# Edits to a nanobody against a Bacillaceae cupin protein

The target was a cupin domain-containing protein from Bacillaceae.

Target sequence: MENIFNLQELMNKFKGSEHSYNEFFNTSSMSVGIYELKAGEIDTQQPHTEDELYFIISGESQMFVGENHFTVKDGSFVFVEKNVKHQFYDIKKDLTVIVIFSPAEYTLAK

Starting nanobody, numbered sequentially along the chain: QVQLQESGGGLVQPGGSLRLSCAASGDISGINIVGWYRQAPGHQRELVAVKYGDYAIDYTESVKGRFTISRDNARKMVYLQMNSLKPEDTAVYYCNAIRNDSPSRKDPPEYYWGQGTQVTVSS

Backbone model:
Amino acid sequence: MENIFNLQELMNKFKGSEHSYNEFFNTSSMSVGIYELKAGEIDTQQPHTEDELYFIISGESQMFVGENHFTVKDGSFVFVEKNVKHQFYDIKKDLTVIVIFSPAEYTLAK
Amino acid sequence: QVQLQESGGGLVQPGGSLRLSCAASGDISGINIVGWYRQAPGHQRELVAVKYGDYAIDYTESVKGRFTISRDNARKMVYLQMNSLKPEDTAVYYCNAIRNDSPSRKDPPEYYWGQGTQVTVSS
């Protein structure tokens, strides 16, 4: 198990990926990945069965979590409780986001 | 397996109104994002309005305050109310639906498009 990760090295590794979300760390208690969306792109994600913490490395967008709407920007943290609907929208600047799931993504999915 | 059919386009004077309708047929379960796009001759198709379930609606800047997207799930309909129409709104309007019922972000969403309906705003 690796104990140290470098953001730029991870982004270089995922360059050219066909997926917006690329996981780089997974244990039974958590998983972590990088989520990228371009300005003007439609976020098509679904609610997850696990709690999520988002950290906006860079970008600017509107976001809703349940009935709560807010602006996110560089340095924003966003908590999303399991099974709660959420999406970025009105993406004005390309988003680079760290997503942390607890427990690991899809552990509670059926 | 979802098919979309637009209607309600036509010729209208500047300042007039039109209501576009989009009838969906087939299995609409998992269709959580619906929208309208338009394409004028010589231009790329551009977003007009996108509705994210009951949570958010996004409009391109040039139509804000004039256009309203709405959805009637019971009738399998999506609407675009277009008020205060301008010559610049002249285009073919396309209904769009996105299925995102996959449990994984790694699976691509499915996009469905209608055939388009012409809107012409002419004095």

All structures and effects on binding described here were predicted computationally, and none was measured.

## Y52W

The first candidate replaced Y52, in the nanobody's CDR2, with tryptophan. The tyrosine had rested against target I42, F64, Q87 and Y89. The candidate ranked lower than the starting design and had no reliable binding pose. The larger ring may not have fitted among these mostly hydrophobic neighbours.

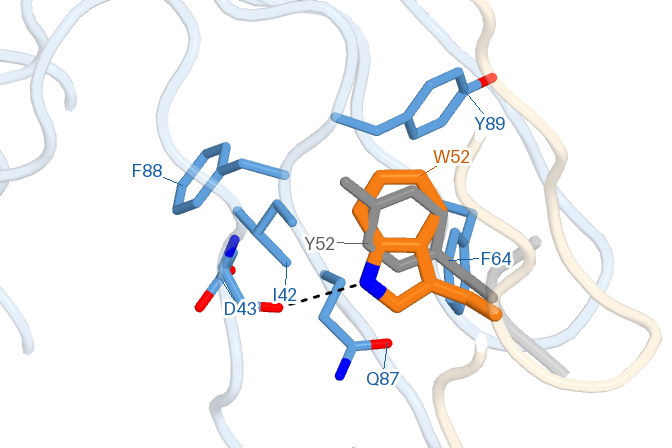
Y52W beside target I42, F64, Q87 and Y89, with the old side chain in gray, the new one in orange and target residues in blue. Only one of the repeated predictions is pictured each time, with dashes for its possible hydrogen bonds; the discussion ignores those that don't recur across predictions.

## Y52K

Lysine was then tried in place of the same tyrosine. This candidate also ranked lower, again without a dependable pose. A flexible, charged side chain was probably a poor substitute for an aromatic ring against target I42, F64 and Y89.

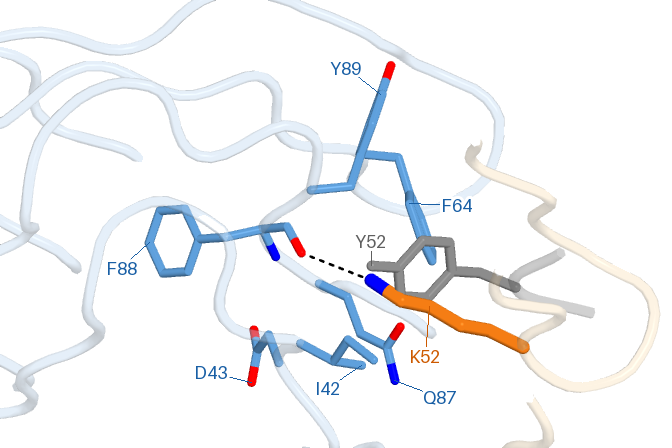
Y52K with target I42, F64, Q87 and Y89.

## I98S, N100E, D101A and R105Q

Four edits were combined in CDR3. Binder I98 had touched target I42, N100 had hydrogen-bonded to the backbone of T44, and the backbone of D101 had bonded to Q46. Binder R105 had lain against target Y21, with a hydrogen bond to Q45 and a salt bridge to E52.

The candidate ranked below the starting design. It could not be placed on the target with confidence, and no single edit could be blamed.

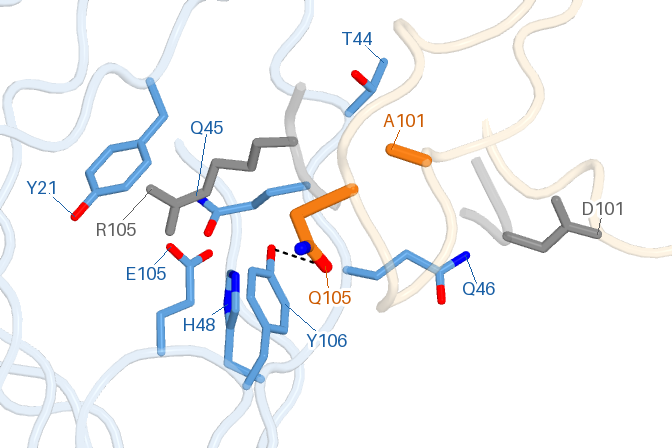
R105Q and D101A near target Y21, Q45, Q46 and Y106.

## N100V

Binder N100, which touched target T44 and hydrogen-bonded to its backbone, became valine. The ranking was essentially unchanged, and the edit was not kept. Valine lay against target T44 and Q46, so nonpolar contact may have offset the lost bond.

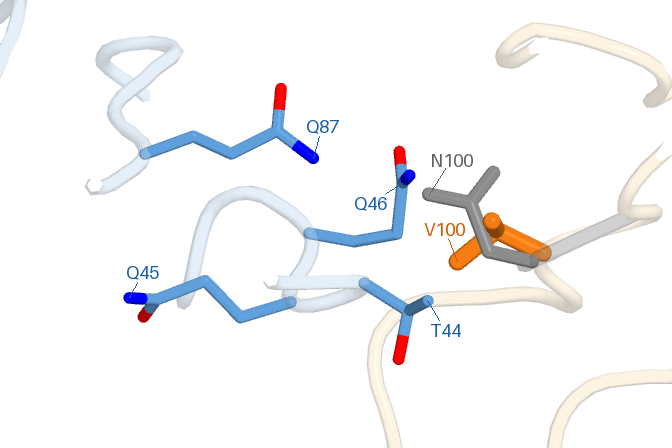
N100V beside target T44 and Q46.

## R105Q

This candidate changed only binder R105, the partner of target Y21, Q45 and E52. It ranked about level with the starting design, which remained the best design so far. Glutamine merely grazed target Q46 and Y106, and the backbone bond from binder D101 to target Q46 disappeared. Arginine's interactions apparently brought little net benefit, and R105Q alone did not explain the earlier result with four edits.

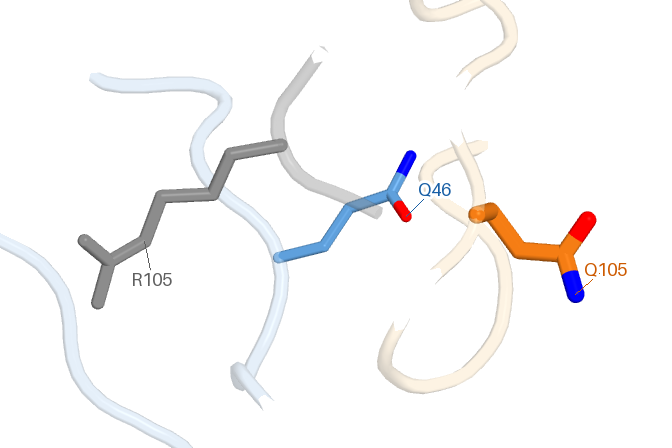
R105Q near target Q46, with the old binder superimposed on the new pose.

## D58Y and S102T

In CDR2, binder D58 had sat against target D90, bringing two negative charges together. In CDR3, the backbone of S102 had hydrogen-bonded to target Q46. With tyrosine and threonine in their places, the candidate ranked higher and became the best design so far.

Y58 still touched target D90, whereas T102 only brushed Q46 and binder D101 lost its bond to that residue. Relief of charge repulsion was a plausible reason for the gain, although this comparison did not separate the edits.

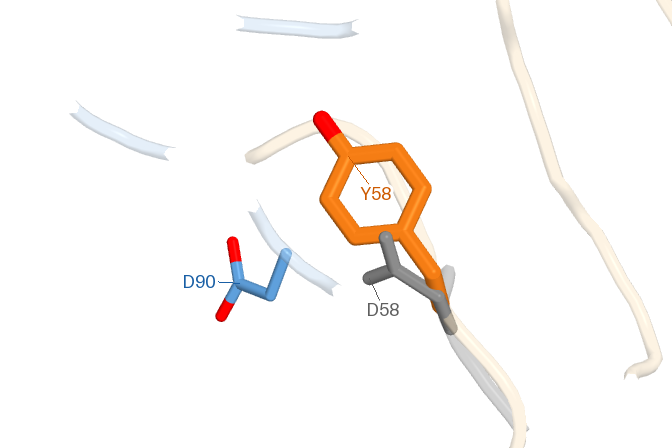
D58Y next to target D90.

## R105M

Methionine next replaced binder R105. In the best design so far, the arginine had contacted target Y21 and H48, hydrogen-bonded to Q45, H48 and Y106, and formed a salt bridge with E105. The edit raised the ranking and was carried forward.

Methionine settled among target Y21, Y35, H48 and F101, and its backbone bonded to target E105. This ring-lined pocket probably suited a flexible hydrophobic side chain better than either arginine or glutamine.

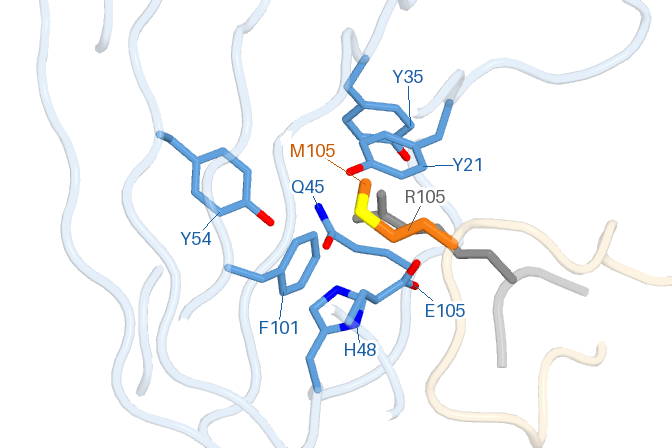
R105M among target Y21, Y35, H48, F101 and E105.

## Y55R

Binder Y55 in CDR2 had covered target F64, G66 and K85, with a backbone hydrogen bond to H69. Exchanging it for arginine gave a lower-ranked candidate, which was set aside.

Arginine still touched target F64 and gained a salt bridge to E67, but the other contacts were lost. Binder Y52 also left target I42, F64 and Y89. The new charge pair seemingly could not compensate for the disturbed packing of CDR2.

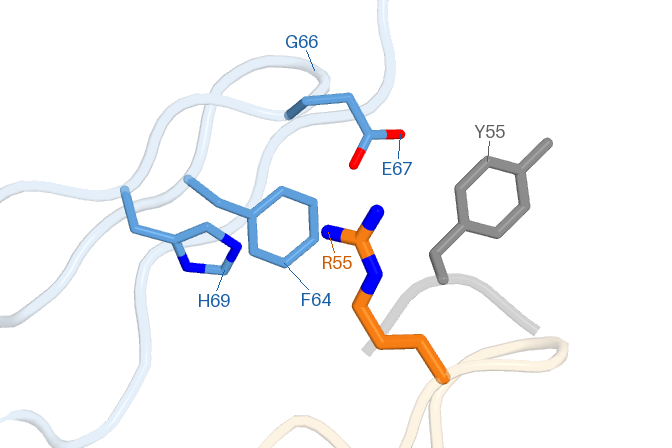
Y55R near target F64, G66, E67 and H69, with the old binder superimposed on the new pose.

## Y58V

Binder Y58, which leaned on target D90, was shortened to valine. The candidate ranked higher and took over as the best design so far. Valine touched target Y89 as well as D90, although binder Y37 and L47 lost contact with target I42, and binder Y52 with target F64. A compact, uncharged side chain may have fitted more closely here while still avoiding repulsion.

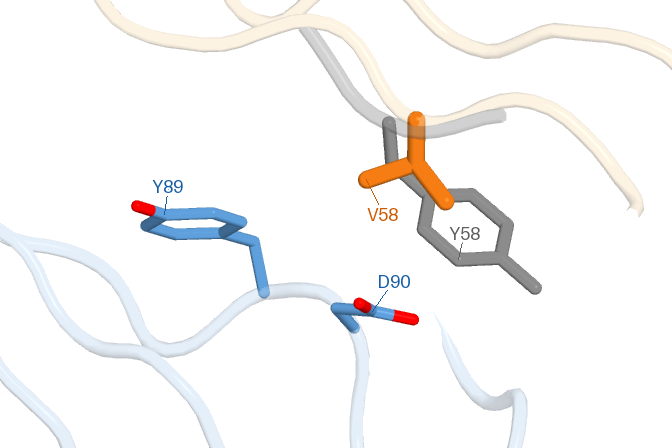
Y58V beside target Y89 and D90.

## V58L, I98L, P103V and P109L

These edits exchanged one nonpolar side chain for another. Binder V58 had touched target Y89 and D90, I98 had touched I42 and T44, and the CDR3 prolines P103 and P109 had met Y106 and T44, respectively.

The candidate ranked far lower, and no trustworthy pose emerged. Altered side-chain shapes or a loop loosened by the loss of two prolines could have been responsible, but the effects could not be separated.

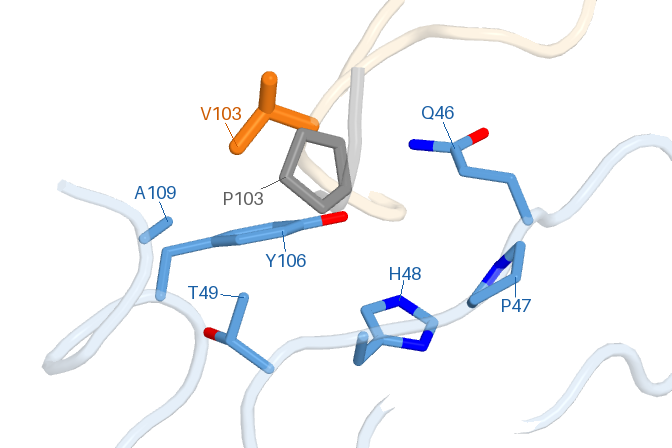
P103V near target P47, H48, T49 and Y106.

## Y52F and P109N

Binder Y52, then against target I42 and Y89, lost its hydroxyl, while P109, against target T44, became asparagine. This pair ranked far below the best design so far.

F52 lay against target F64 and Q87 instead, and N109 made no lasting contact. The backbone bond from binder M105 to target E105 was lost, as was a salt bridge from binder K106 to target E23. Both loops seemed to have been disturbed, with either edit a possible cause.

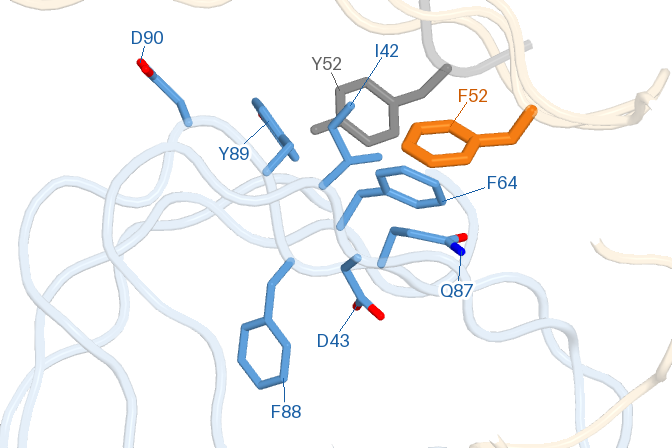
Y52F with target I42, F64, Q87 and Y89.

## Y55E and T102I

Glutamate replaced binder Y55, the partner of target F64, G66, H69 and K85, and isoleucine replaced T102, which scarcely reached target Q46. The ranking fell, and neither edit was retained.

E55 formed a salt bridge with target K85 and kept the F64 and H69 contacts, but lost G66. Binder I102 touched target Y106, while binder N32 lost a hydrogen bond to target Q46. As with Y55R, a salt bridge may have been a poor trade for the ring, though T102I could also have contributed.

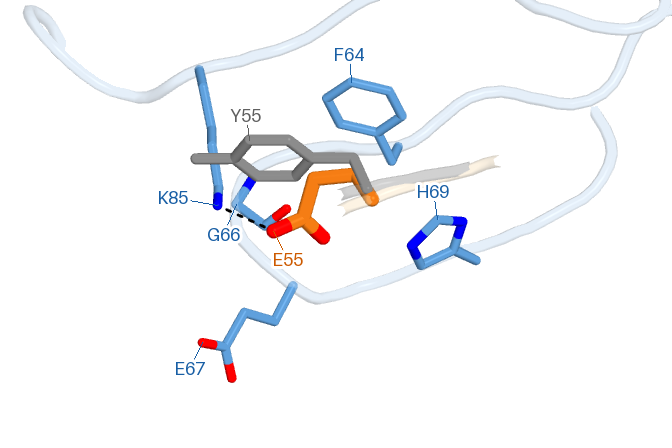
Y55E beside target F64, G66, H69 and K85.

## P103W

Binder P103, resting on target Y106, was changed to tryptophan. The candidate ranked lower and was dropped. Tryptophan touched target T49 and Y106, and its backbone bonded to H48, so the contacts did not explain the decline. Proline may have helped hold CDR3 in shape.

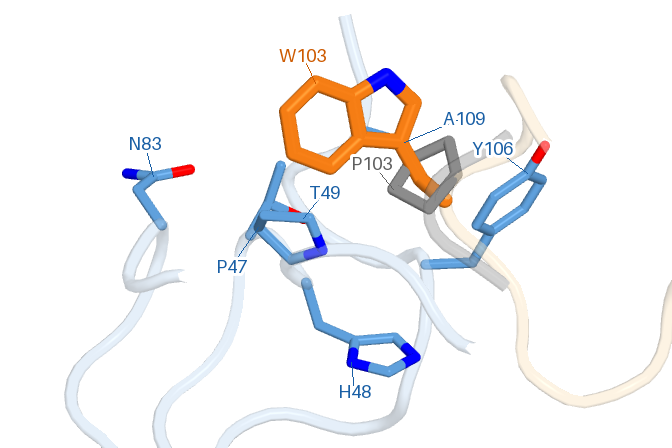
P103W near target H48, T49 and Y106.

## T102S

Binder T102, in marginal contact with target Q46, was returned to serine. The reversion ranked higher and was adopted. Serine was just as peripheral, but binder K106 gained a salt bridge to target E105, suggesting an indirect effect through the loop. The result also pointed to D58Y as the source of the earlier joint gain.

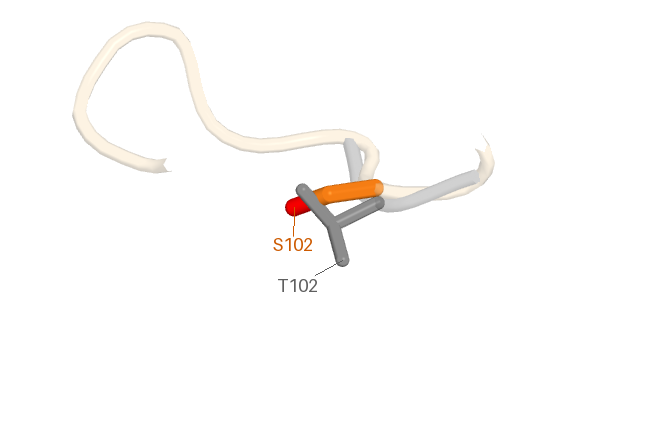
T102S, with no target residue close enough to be drawn.

## I57T, R99K, S104M and P109G

Binder I57 in CDR2 and R99 in CDR3 had made no persistent target contact. Binder S104 had hydrogen-bonded to target E105 and touched Y106, while P109 had touched target T44. Edited together, they gave a higher-ranked candidate, and all four edits were kept.

T57, K99 and G109 had no stable contacts, whereas M104 lay against target E105 and Y106. Binder M105 now reached target Y54, and binder P108 and Y111 engaged target T44, although binder K106 lost its salt bridges. CDR3 may have seated more favourably, but no one edit could be credited.

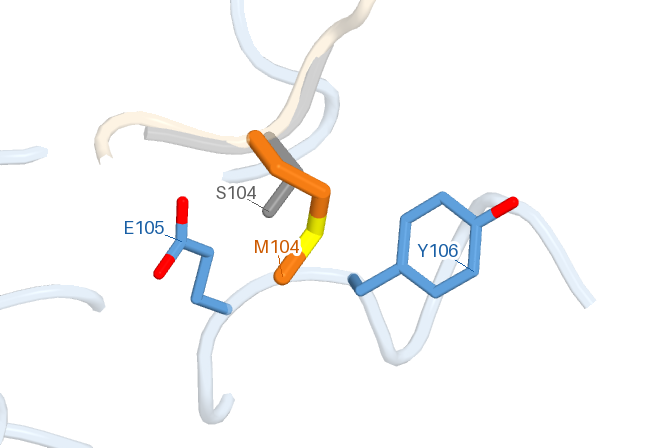
S104M beside target E105 and Y106.

## M105Q

Glutamine replaced binder M105, which had nestled among target Y21, Y35, H48, Y54, V99 and F101 and bonded through its backbone to E105. The candidate ranked far lower and was discarded.

Glutamine only skimmed target Q45, Q46, H48 and Y106, and neighbouring binder P103 and M104 lost contacts too. Since the two side chains are similar in length, hydrophobic character was probably what mattered. This agreed with glutamine's earlier parity with arginine, as neither had filled the pocket as methionine did.

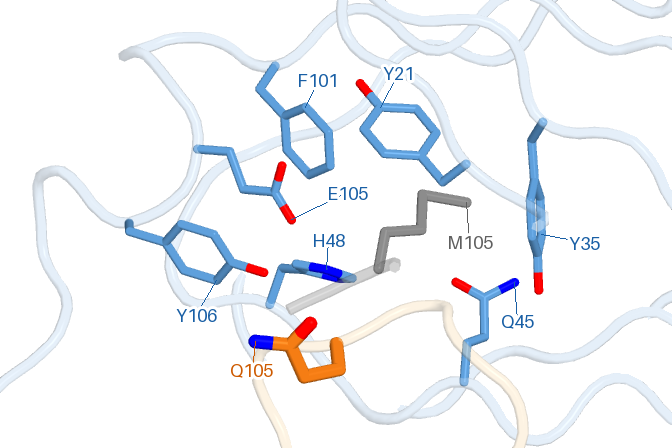
M105Q with target Y21, Y35, H48, F101 and Y106.

## The final design and the target's preferences

The best design overall carried I57T, D58V, R99K, S104M, R105M and P109G. It ranked far higher than the starting nanobody, and its interface was predicted with confidence.

Final sequence: QVQLQESGGGLVQPGGSLRLSCAASGDISGINIVGWYRQAPGHQRELVAVKYGDYATVYTESVKGRFTISRDNARKMVYLQMNSLKPEDTAVYYCNAIKNDSPMMKDPGEYYWGQGTQVTVSS

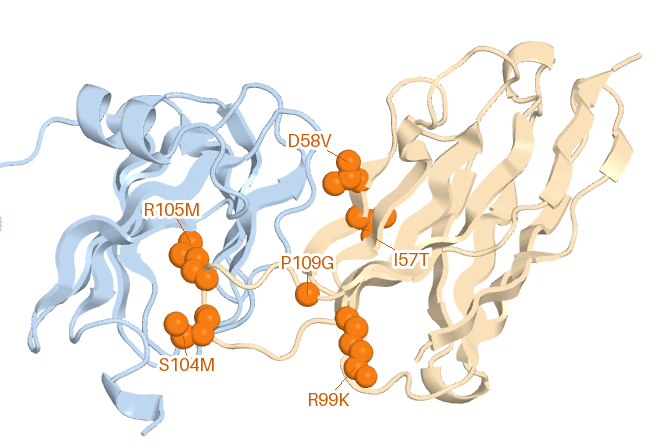
The whole final complex, with the target in pale blue, the binder in pale orange and side chains that differ from the start as orange spheres.

The predictions favoured a flexible hydrophobic side chain at binder position 105, with methionine filling the target pocket of Y21, Y35, H48, Y54, V99 and F101. Beside it, they favoured a small serine at 102 and proline at 103. Methionine at 104 and glycine at 109 were supported only as part of a group.

In CDR2, the predictions favoured tyrosines at 52 and 55 against the target surface formed by I42, F64, G66, K85 and Y89, and a compact, uncharged valine at 58 beside target Y89 and D90. Binder I33, V50 and I98 supplied further nonpolar contact around target I42, though none was tested alone.

The features to avoid, on these predictions, were polar or charged side chains at 105, tryptophan at 52 or 103, a charge in place of either tyrosine, and probably an acid facing target D90. Well-fitted nonpolar contact was generally favoured over additional salt bridges.